Q: The target is a transcriptional antiterminator from Pseudomonas, possibly just one domain of it: MTYQPLDCGLYDFIEMVCMRHNLLDVEMLDGQRIKARALTTKTSASKEEYLQLESPNLLQEVRLDMISAITVMDEGEGYQRKDFTIGSCAI

The starting design is a 93-residue minibinder: SPMEPAELAKHVEGFVKRFKHRLREAGIPEDDPKARDAYLEFLAELMVELYFMGRLSEEGFERVAEVIAKELGPAAAELFKAKFERTAAEAAQ

The two are predicted to dock like this:
């Protein structure tokens, strides 16, 4: 499936959670739920963009356009769920 | 632990390029003083937050300023530094 870029505001959100090393509850489009800390983003040779996630025993990568929603789980963040939408953040 | 300076610079470069894209789509010049001032304030506040979290090193700060100078010009980098210093001083009270 061809990678589709996200809305620009979602890229800003993703990079902020990486910089803060936030604990996330990541909902995938296929129904999978991942609880892990945001590490960094990565772009593949084919221009697909990934979020690297760290849990105690697992390092994994998820493609940004396969994410349905993210909730920031760190204390004091309000547990507000952020819905992901496909956009046109061409840069 | 401080974020790797190259990693931080990558994130900030993304922020600045998306800011310029939003201005372009809105028909606003990239050097519009009000938009630039507000955006540099946002970046400074974010960097101050990282500083107090222990995630911003001196090298990281220098790399961020270099990205801003490259993408928005040296005057913007000077304004960013001034905003960082003011915001950090206010937060330390």

How does it sit on the target?

A: All structures and binding effects here come from computational prediction, not laboratory measurement. The binder's first two helices lie against a helical stretch of the target. Binder M3, L8, H11, F15, L46 and L50 gather around target M19. Binder R18 forms salt bridges with target D12 and E15, binder R22 with D12, and binder E49 with target R20. Binder E7 and K10 hydrogen-bond to a target strand at T40 and T41. This design is our first reference, and any candidate that improves on the reference replaces it.

Q: After K10→S, does the binder bind the target more or less avidly?

A: Less avidly, the prediction says. The lysine in helix 1 hydrogen-bonds to the backbone of target T41, while serine, probably too short to reach, makes no lasting contact. Binder L8 also loses touch with target M19. K10 stays.

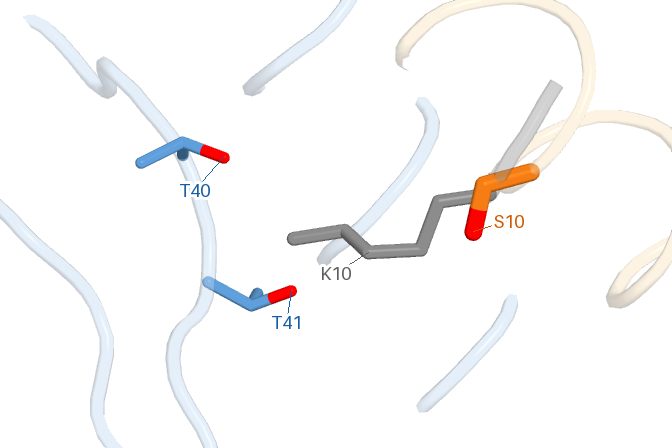
K10→S beside target T40 and T41, with the old side chain gray, the new one orange and target residues blue. The close-ups each come from a single predicted structure, whose polar contacts are dashed; the description keeps to bonds found in a majority of the models.

Q: Is binding better after R18→N, or not?

A: Not. It's predicted to be far worse. In helix 1, R18 pairs with target D12 and E15 and lies against C8, Y11, C89 and I91. With asparagine, the binder cannot be placed reliably, plausibly because both charge and reach are gone. The reference stands.

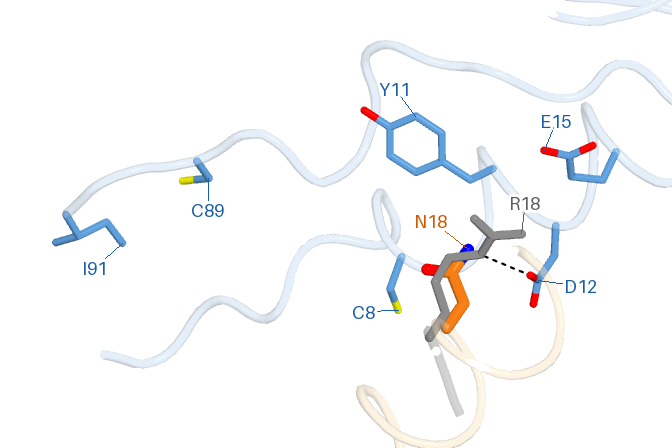
R18→N with target C8, Y11, D12, E15, C89 and I91.

Q: What's the verdict on F15→M?

A: Favourable: modelled binding improves. The helix 1 phenylalanine touches target D12, E15, M16 and M19. Methionine keeps only E15 and M16, but binder H11 gains contact with target C18 and T40, including a hydrogen bond to T40. A flexible hydrophobic chain may let the helix settle better than a rigid ring does. This becomes the reference.

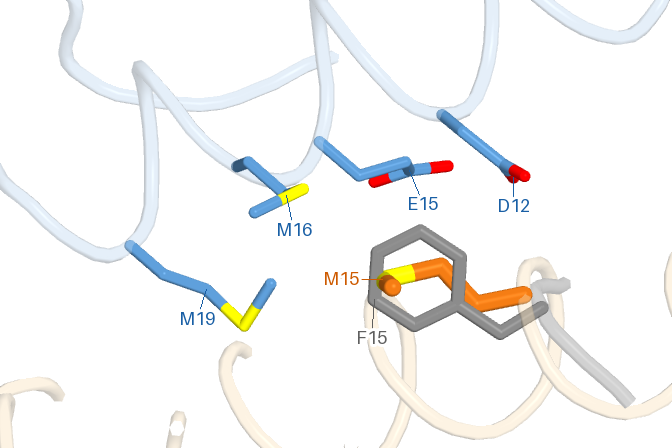
F15→M with target D12, E15, M16 and M19.

Q: With L50→F, is binding tightened or loosened?

A: Greatly loosened, by the look of the prediction. L50 in helix 2 nestles against target M19 and R20, and the phenylalanine candidate has no dependable binding arrangement. The ring may be too bulky for that space, so leucine stays.

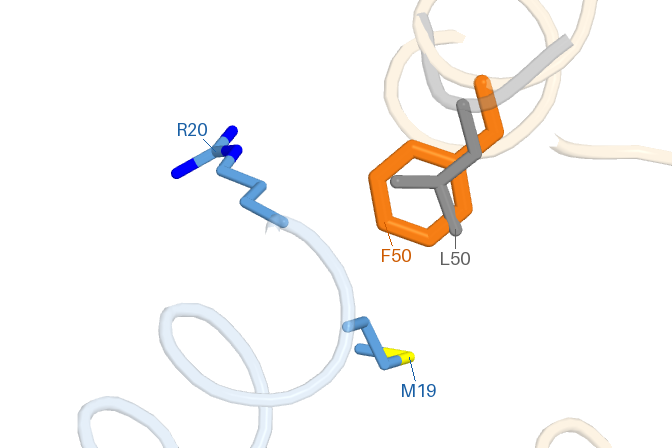
L50→F with target M19 and R20.

Q: If K10→R were the only difference from the reference, would binding remain the same?

A: No, it is expected to increase. Both residues hydrogen-bond to target T40 and T41, including the T41 backbone, so the contacts alone don't explain the gain. Arginine's broad guanidinium group might offer better bonding geometry. R10 joins M15 in the reference.

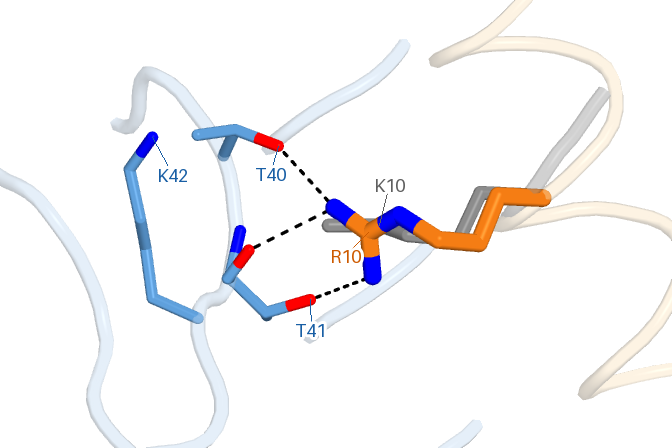
K10→R with target T40, T41 and K42.

Q: Is the R18→Y candidate worse at binding than the reference?

A: Yes, far worse in the prediction, and it is dropped. Tyrosine still meets target Y11 but gives up C8 and the salt bridges to D12 and E15. The binder shifts: its R22 meets target C8 and its F42 meets D12, while its R10 and H11 let go of target T41. A neutral ring apparently cannot stand in for the charge.

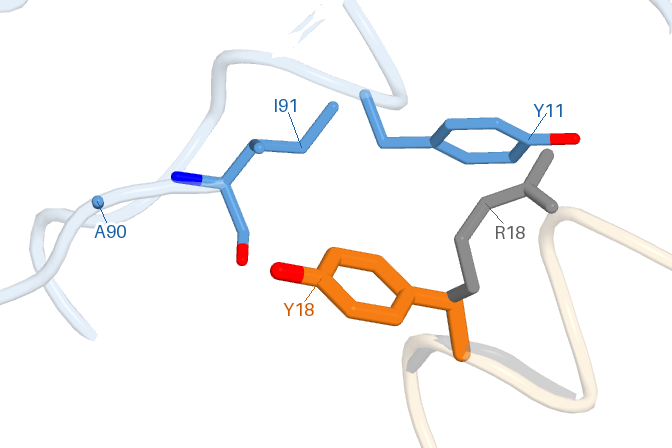
R18→Y with target Y11, A90 and I91, the old binder overlaid on the new pose.

Q: After R18→K/E49→M, does the binder hold on more or less avidly?

A: Less avidly, as modelled. K18 keeps target Y11 but trades D12 and E15 for a salt bridge with the target's own E49. In helix 2, binder M49 touches target R20 without the former salt bridge. The binder moves, its Y39 bonding to target D12 while its E7 and R10 lose hydrogen bonds to the strand. The mutations' effects can't be separated, and neither is kept.

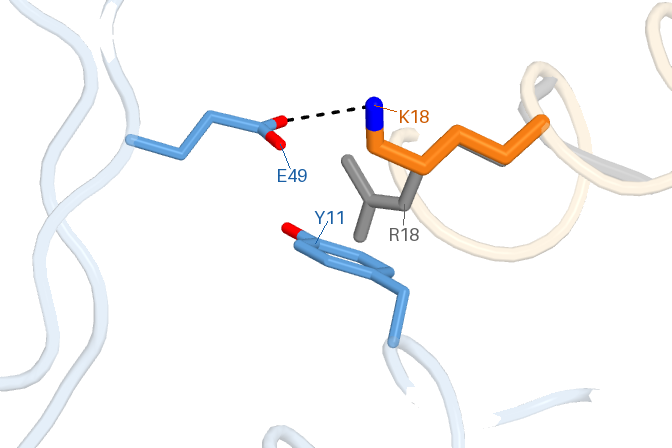
R18→K with target Y11 and E49, the old binder overlaid on the new pose.

Q: Is binding better after L8→F/H11→N, or not?

A: Not better; it's predicted to be about unchanged. In helix 1, F8 touches target M19 as leucine does. N11 retains target E15 and M19 but loses histidine's contacts with T40 and T41. Binder M3 picks up target C18, and binder R18 target C89, which may compensate. The reference stands.

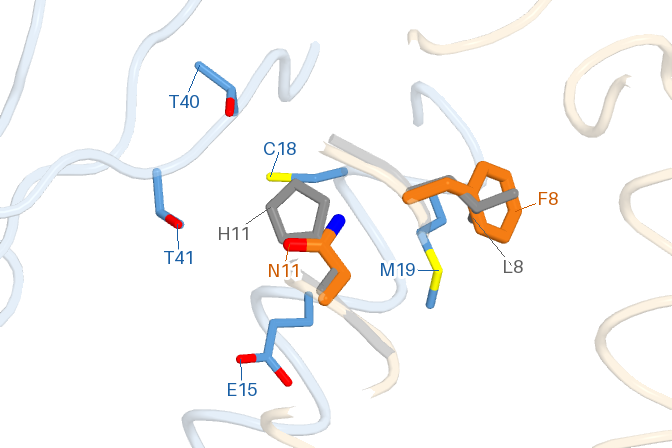
L8→F/H11→N with target E15, C18, M19, T40 and T41.

Q: What's the verdict on A69→G?

A: Neutral. Computed binding is about the same. This helix 3 position has no persistent target contact with or without its methyl group, and alanine stays.

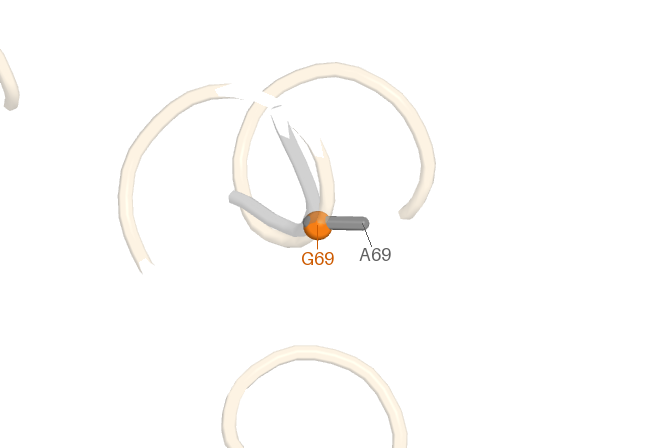
A69→G, with no target residue near enough to draw.

Q: With E45→P, is binding tightened or loosened?

A: Seemingly neither, going by the prediction. Neither residue engages the target steadily from this spot in helix 2, though binder M15 gains contact with target M19. Proline often disrupts helices, yet shows no clear cost here. It isn't carried forward.

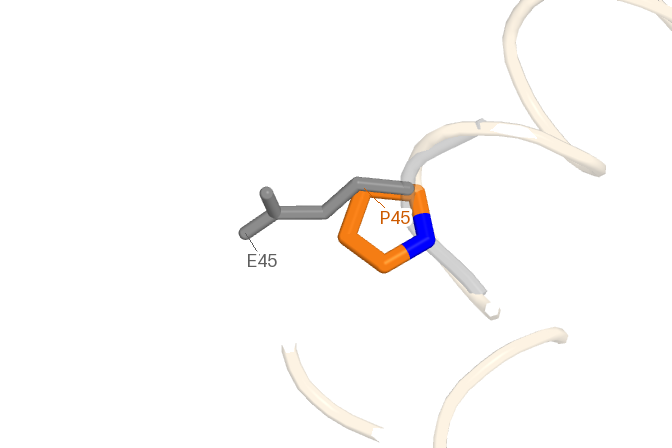
E45→P, with no target residue close enough to show.

Q: If G73→D were the only difference from the reference, would binding remain the same?

A: Yes, it is expected to stay about the same. Neither residue at this loop position has a stable target contact, so the added charge seems to find no partner there. Glycine stays.

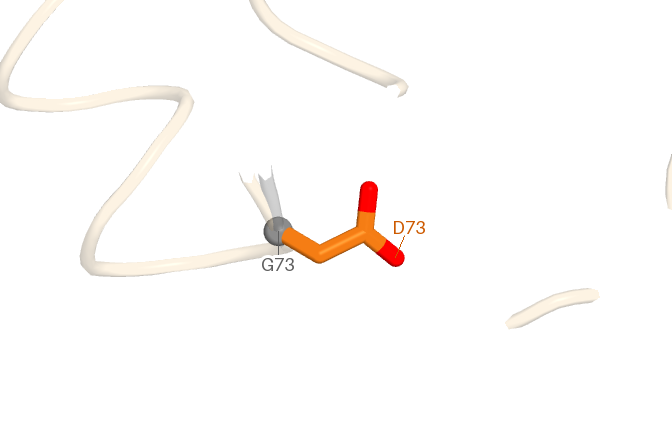
G73→D, the old binder overlaid on the new pose, with no target residue near enough to draw.

Q: Is R18→N, made on the present reference, worse at binding?

A: Yes, it is predicted to be far worse. N18 touches target C8 and hydrogen-bonds to its backbone and to D12, but arginine's salt bridges and Y11 contact vanish. Binder R22 gains target C8 and C89, while binder H11 loses target T41 and binder R55 loses the target C18 backbone. Neutral hydrogen bonds seem a poor substitute for charge pairing, and R18 stays.

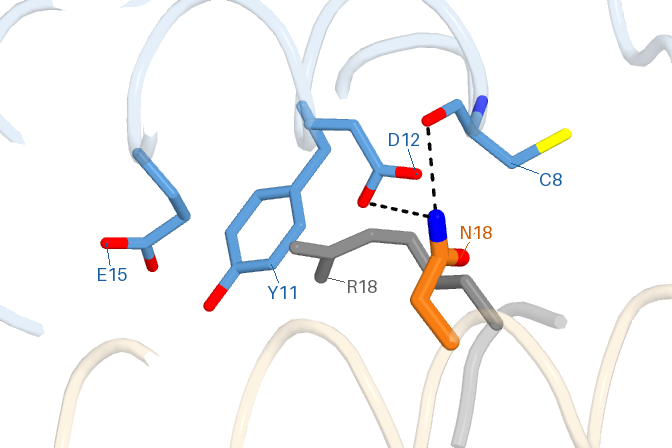
R18→N with target C8, Y11, D12 and E15.

Q: After M47→E/E49→M, does the binder bind more or less avidly?

A: Much less avidly, the prediction suggests. In the reference's helix 2, M47 just brushes target M19, and E49 pairs with target R20 while lying near the like-charged target E77. The candidate's position on the target is too uncertain to read contacts from. A charge in a hydrophobic spot or the loss of the salt bridge could be responsible. Neither mutation is kept.

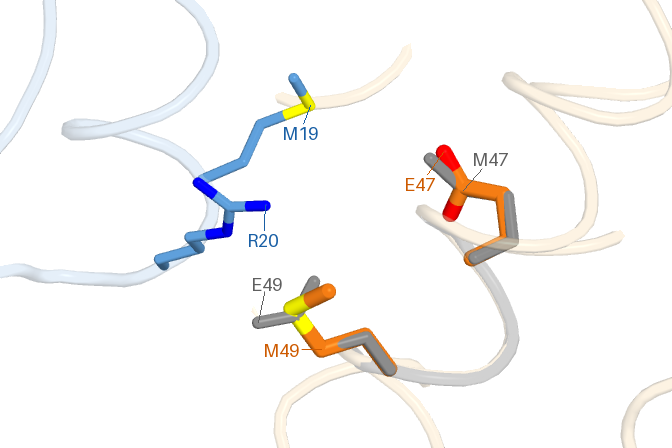
M47→E/E49→M with target M19 and R20, the candidate overlaid on the reference's pose.

Q: Is binding better after E7→T/G14→R, or not?

A: Better, yes, as modelled. Both sit in helix 1. Where glycine has no lasting contact, R14 lies along target E15 and forms salt bridges with target E15 and E49. T7 only grazes target T40, giving up glutamate's hydrogen bond, and binder H11 no longer rests against target E15. The new charge pairing is a plausible reason, though neither mutation is tested alone. Both enter the reference.

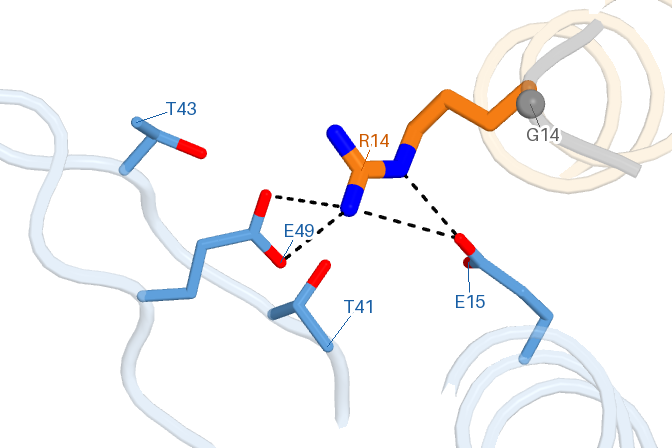
G14→R with target E15, T41, T43 and E49.

Q: What's the verdict on F42→V?

A: Neutral. Predicted binding is about the same. The helix 2 ring rests on target M16, and the smaller valine loses that contact, which suggests it contributes little. Phenylalanine stays.

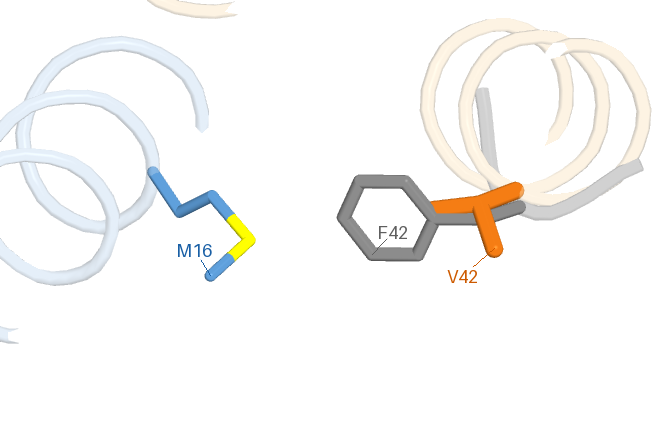
F42→V with target M16.

Q: With L8→A, is binding tightened or loosened?

A: Loosened, going by the prediction. Leucine reaches target M19, while alanine seems too small to cover it. Binder R10 also loses its hydrogen bonds to target T41. Binder R14 switches from target E49 to T41, and binder R18 takes up the salt bridge with target E49, apparently without making up the loss. L8 stays.

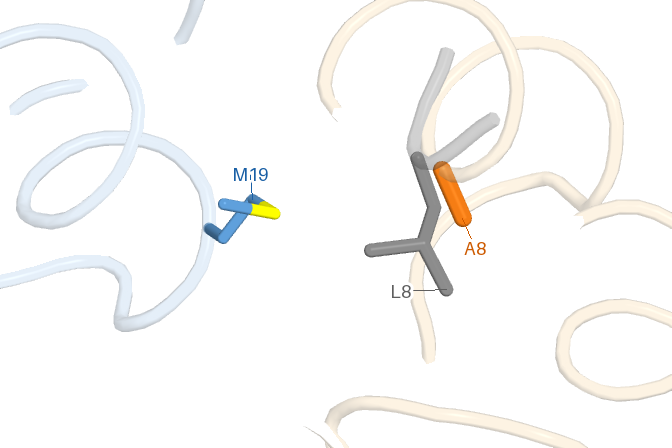
L8→A with target M19.

Q: If M3→E/E49→H were the only change to the reference, would binding remain the same?

A: No, it is expected to fall sharply. In the binder's opening loop, M3 lies against target M19, which glutamate hardly reaches. Binder H49 still touches target R20 but forms no salt bridge. Binder R10 and H11 lose hydrogen bonds to the target strand, although binder R14 gains one to T41 and binder R22 meets target C8. Both lost hydrophobic cover and lost charge pairing could matter. The reference stands.

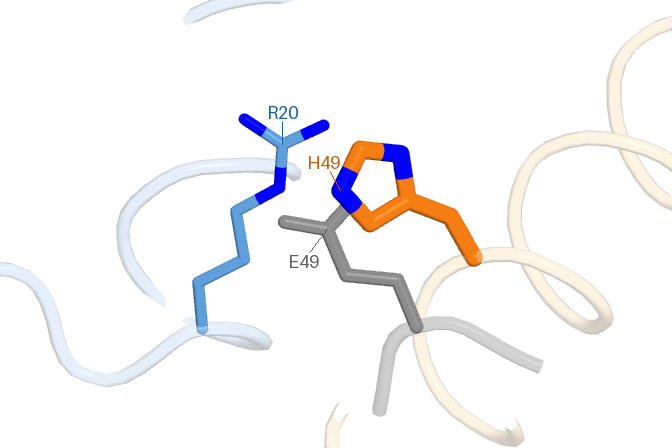
E49→H with target R20.

Q: Is the M15→N candidate worse at binding than the reference?

A: Yes, far worse as computed. Asparagine hydrogen-bonds to target D12 but gives up methionine's contacts with E15 and M16. Binder H11 now leans on target E15 instead of hydrogen-bonding to it, and no longer lies against C18 or T40. A short polar chain seems unable to fill a site that suits hydrophobic ones, so M15 stays.

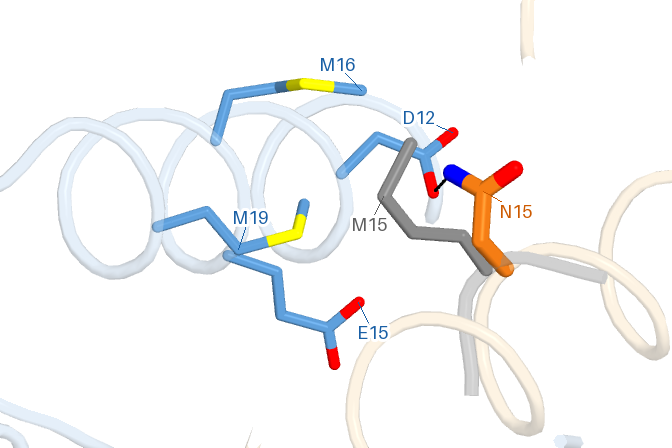
M15→N with target D12, E15, M16 and M19.

Q: Which design comes out best overall?

A: The one carrying E7→T/K10→R/G14→R/F15→M. It is predicted to bind far better than the starting design, with a confidently modelled interface. Its sequence is: SPMEPATLARHVERMVKRFKHRLREAGIPEDDPKARDAYLEFLAELMVELYFMGRLSEEGFERVAEVIAKELGPAAAELFKAKFERTAAEAAQ

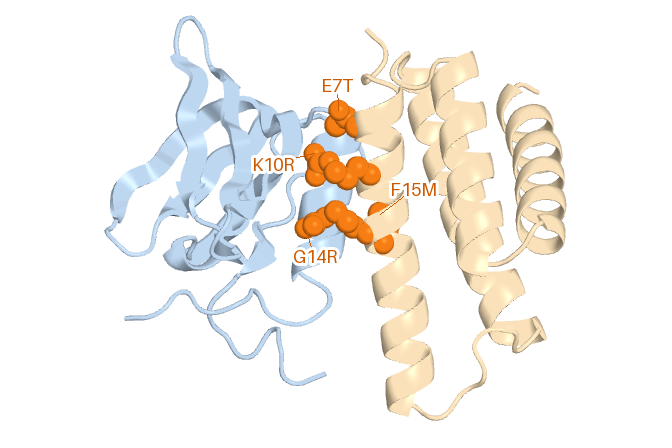
The final complex, with the target pale blue, the binder pale orange and the side chains that differ from the start as orange spheres.

Q: So what does this target want from a binder?

A: The predictions favour arginines along helix 1. Binder R14, R18 and R22 meet the acidic patch of target D12, E15 and E49, and binder R10 hydrogen-bonds to target T40 and T41. Every candidate that replaces R18 is predicted to bind worse, including the double mutant with lysine there.

They also favour hydrophobic cover for target M16 and M19, supplied by binder M3, L8, M15, L46 and L50, with methionine preferred to phenylalanine at position 15. Beside that patch, binder E49 pairs with target R20, and binder R55 hydrogen-bonds to the backbone of target C18 and M19. An acid at binder position 49 looks worth keeping, though it is only ever replaced alongside another mutation.

The predictions argue against a neutral residue at binder position 18, short side chains at 8 and 10, a short polar one at 15 and a bulky ring at 50. The mutations at 42, 45, 69 and 73 make little predicted difference.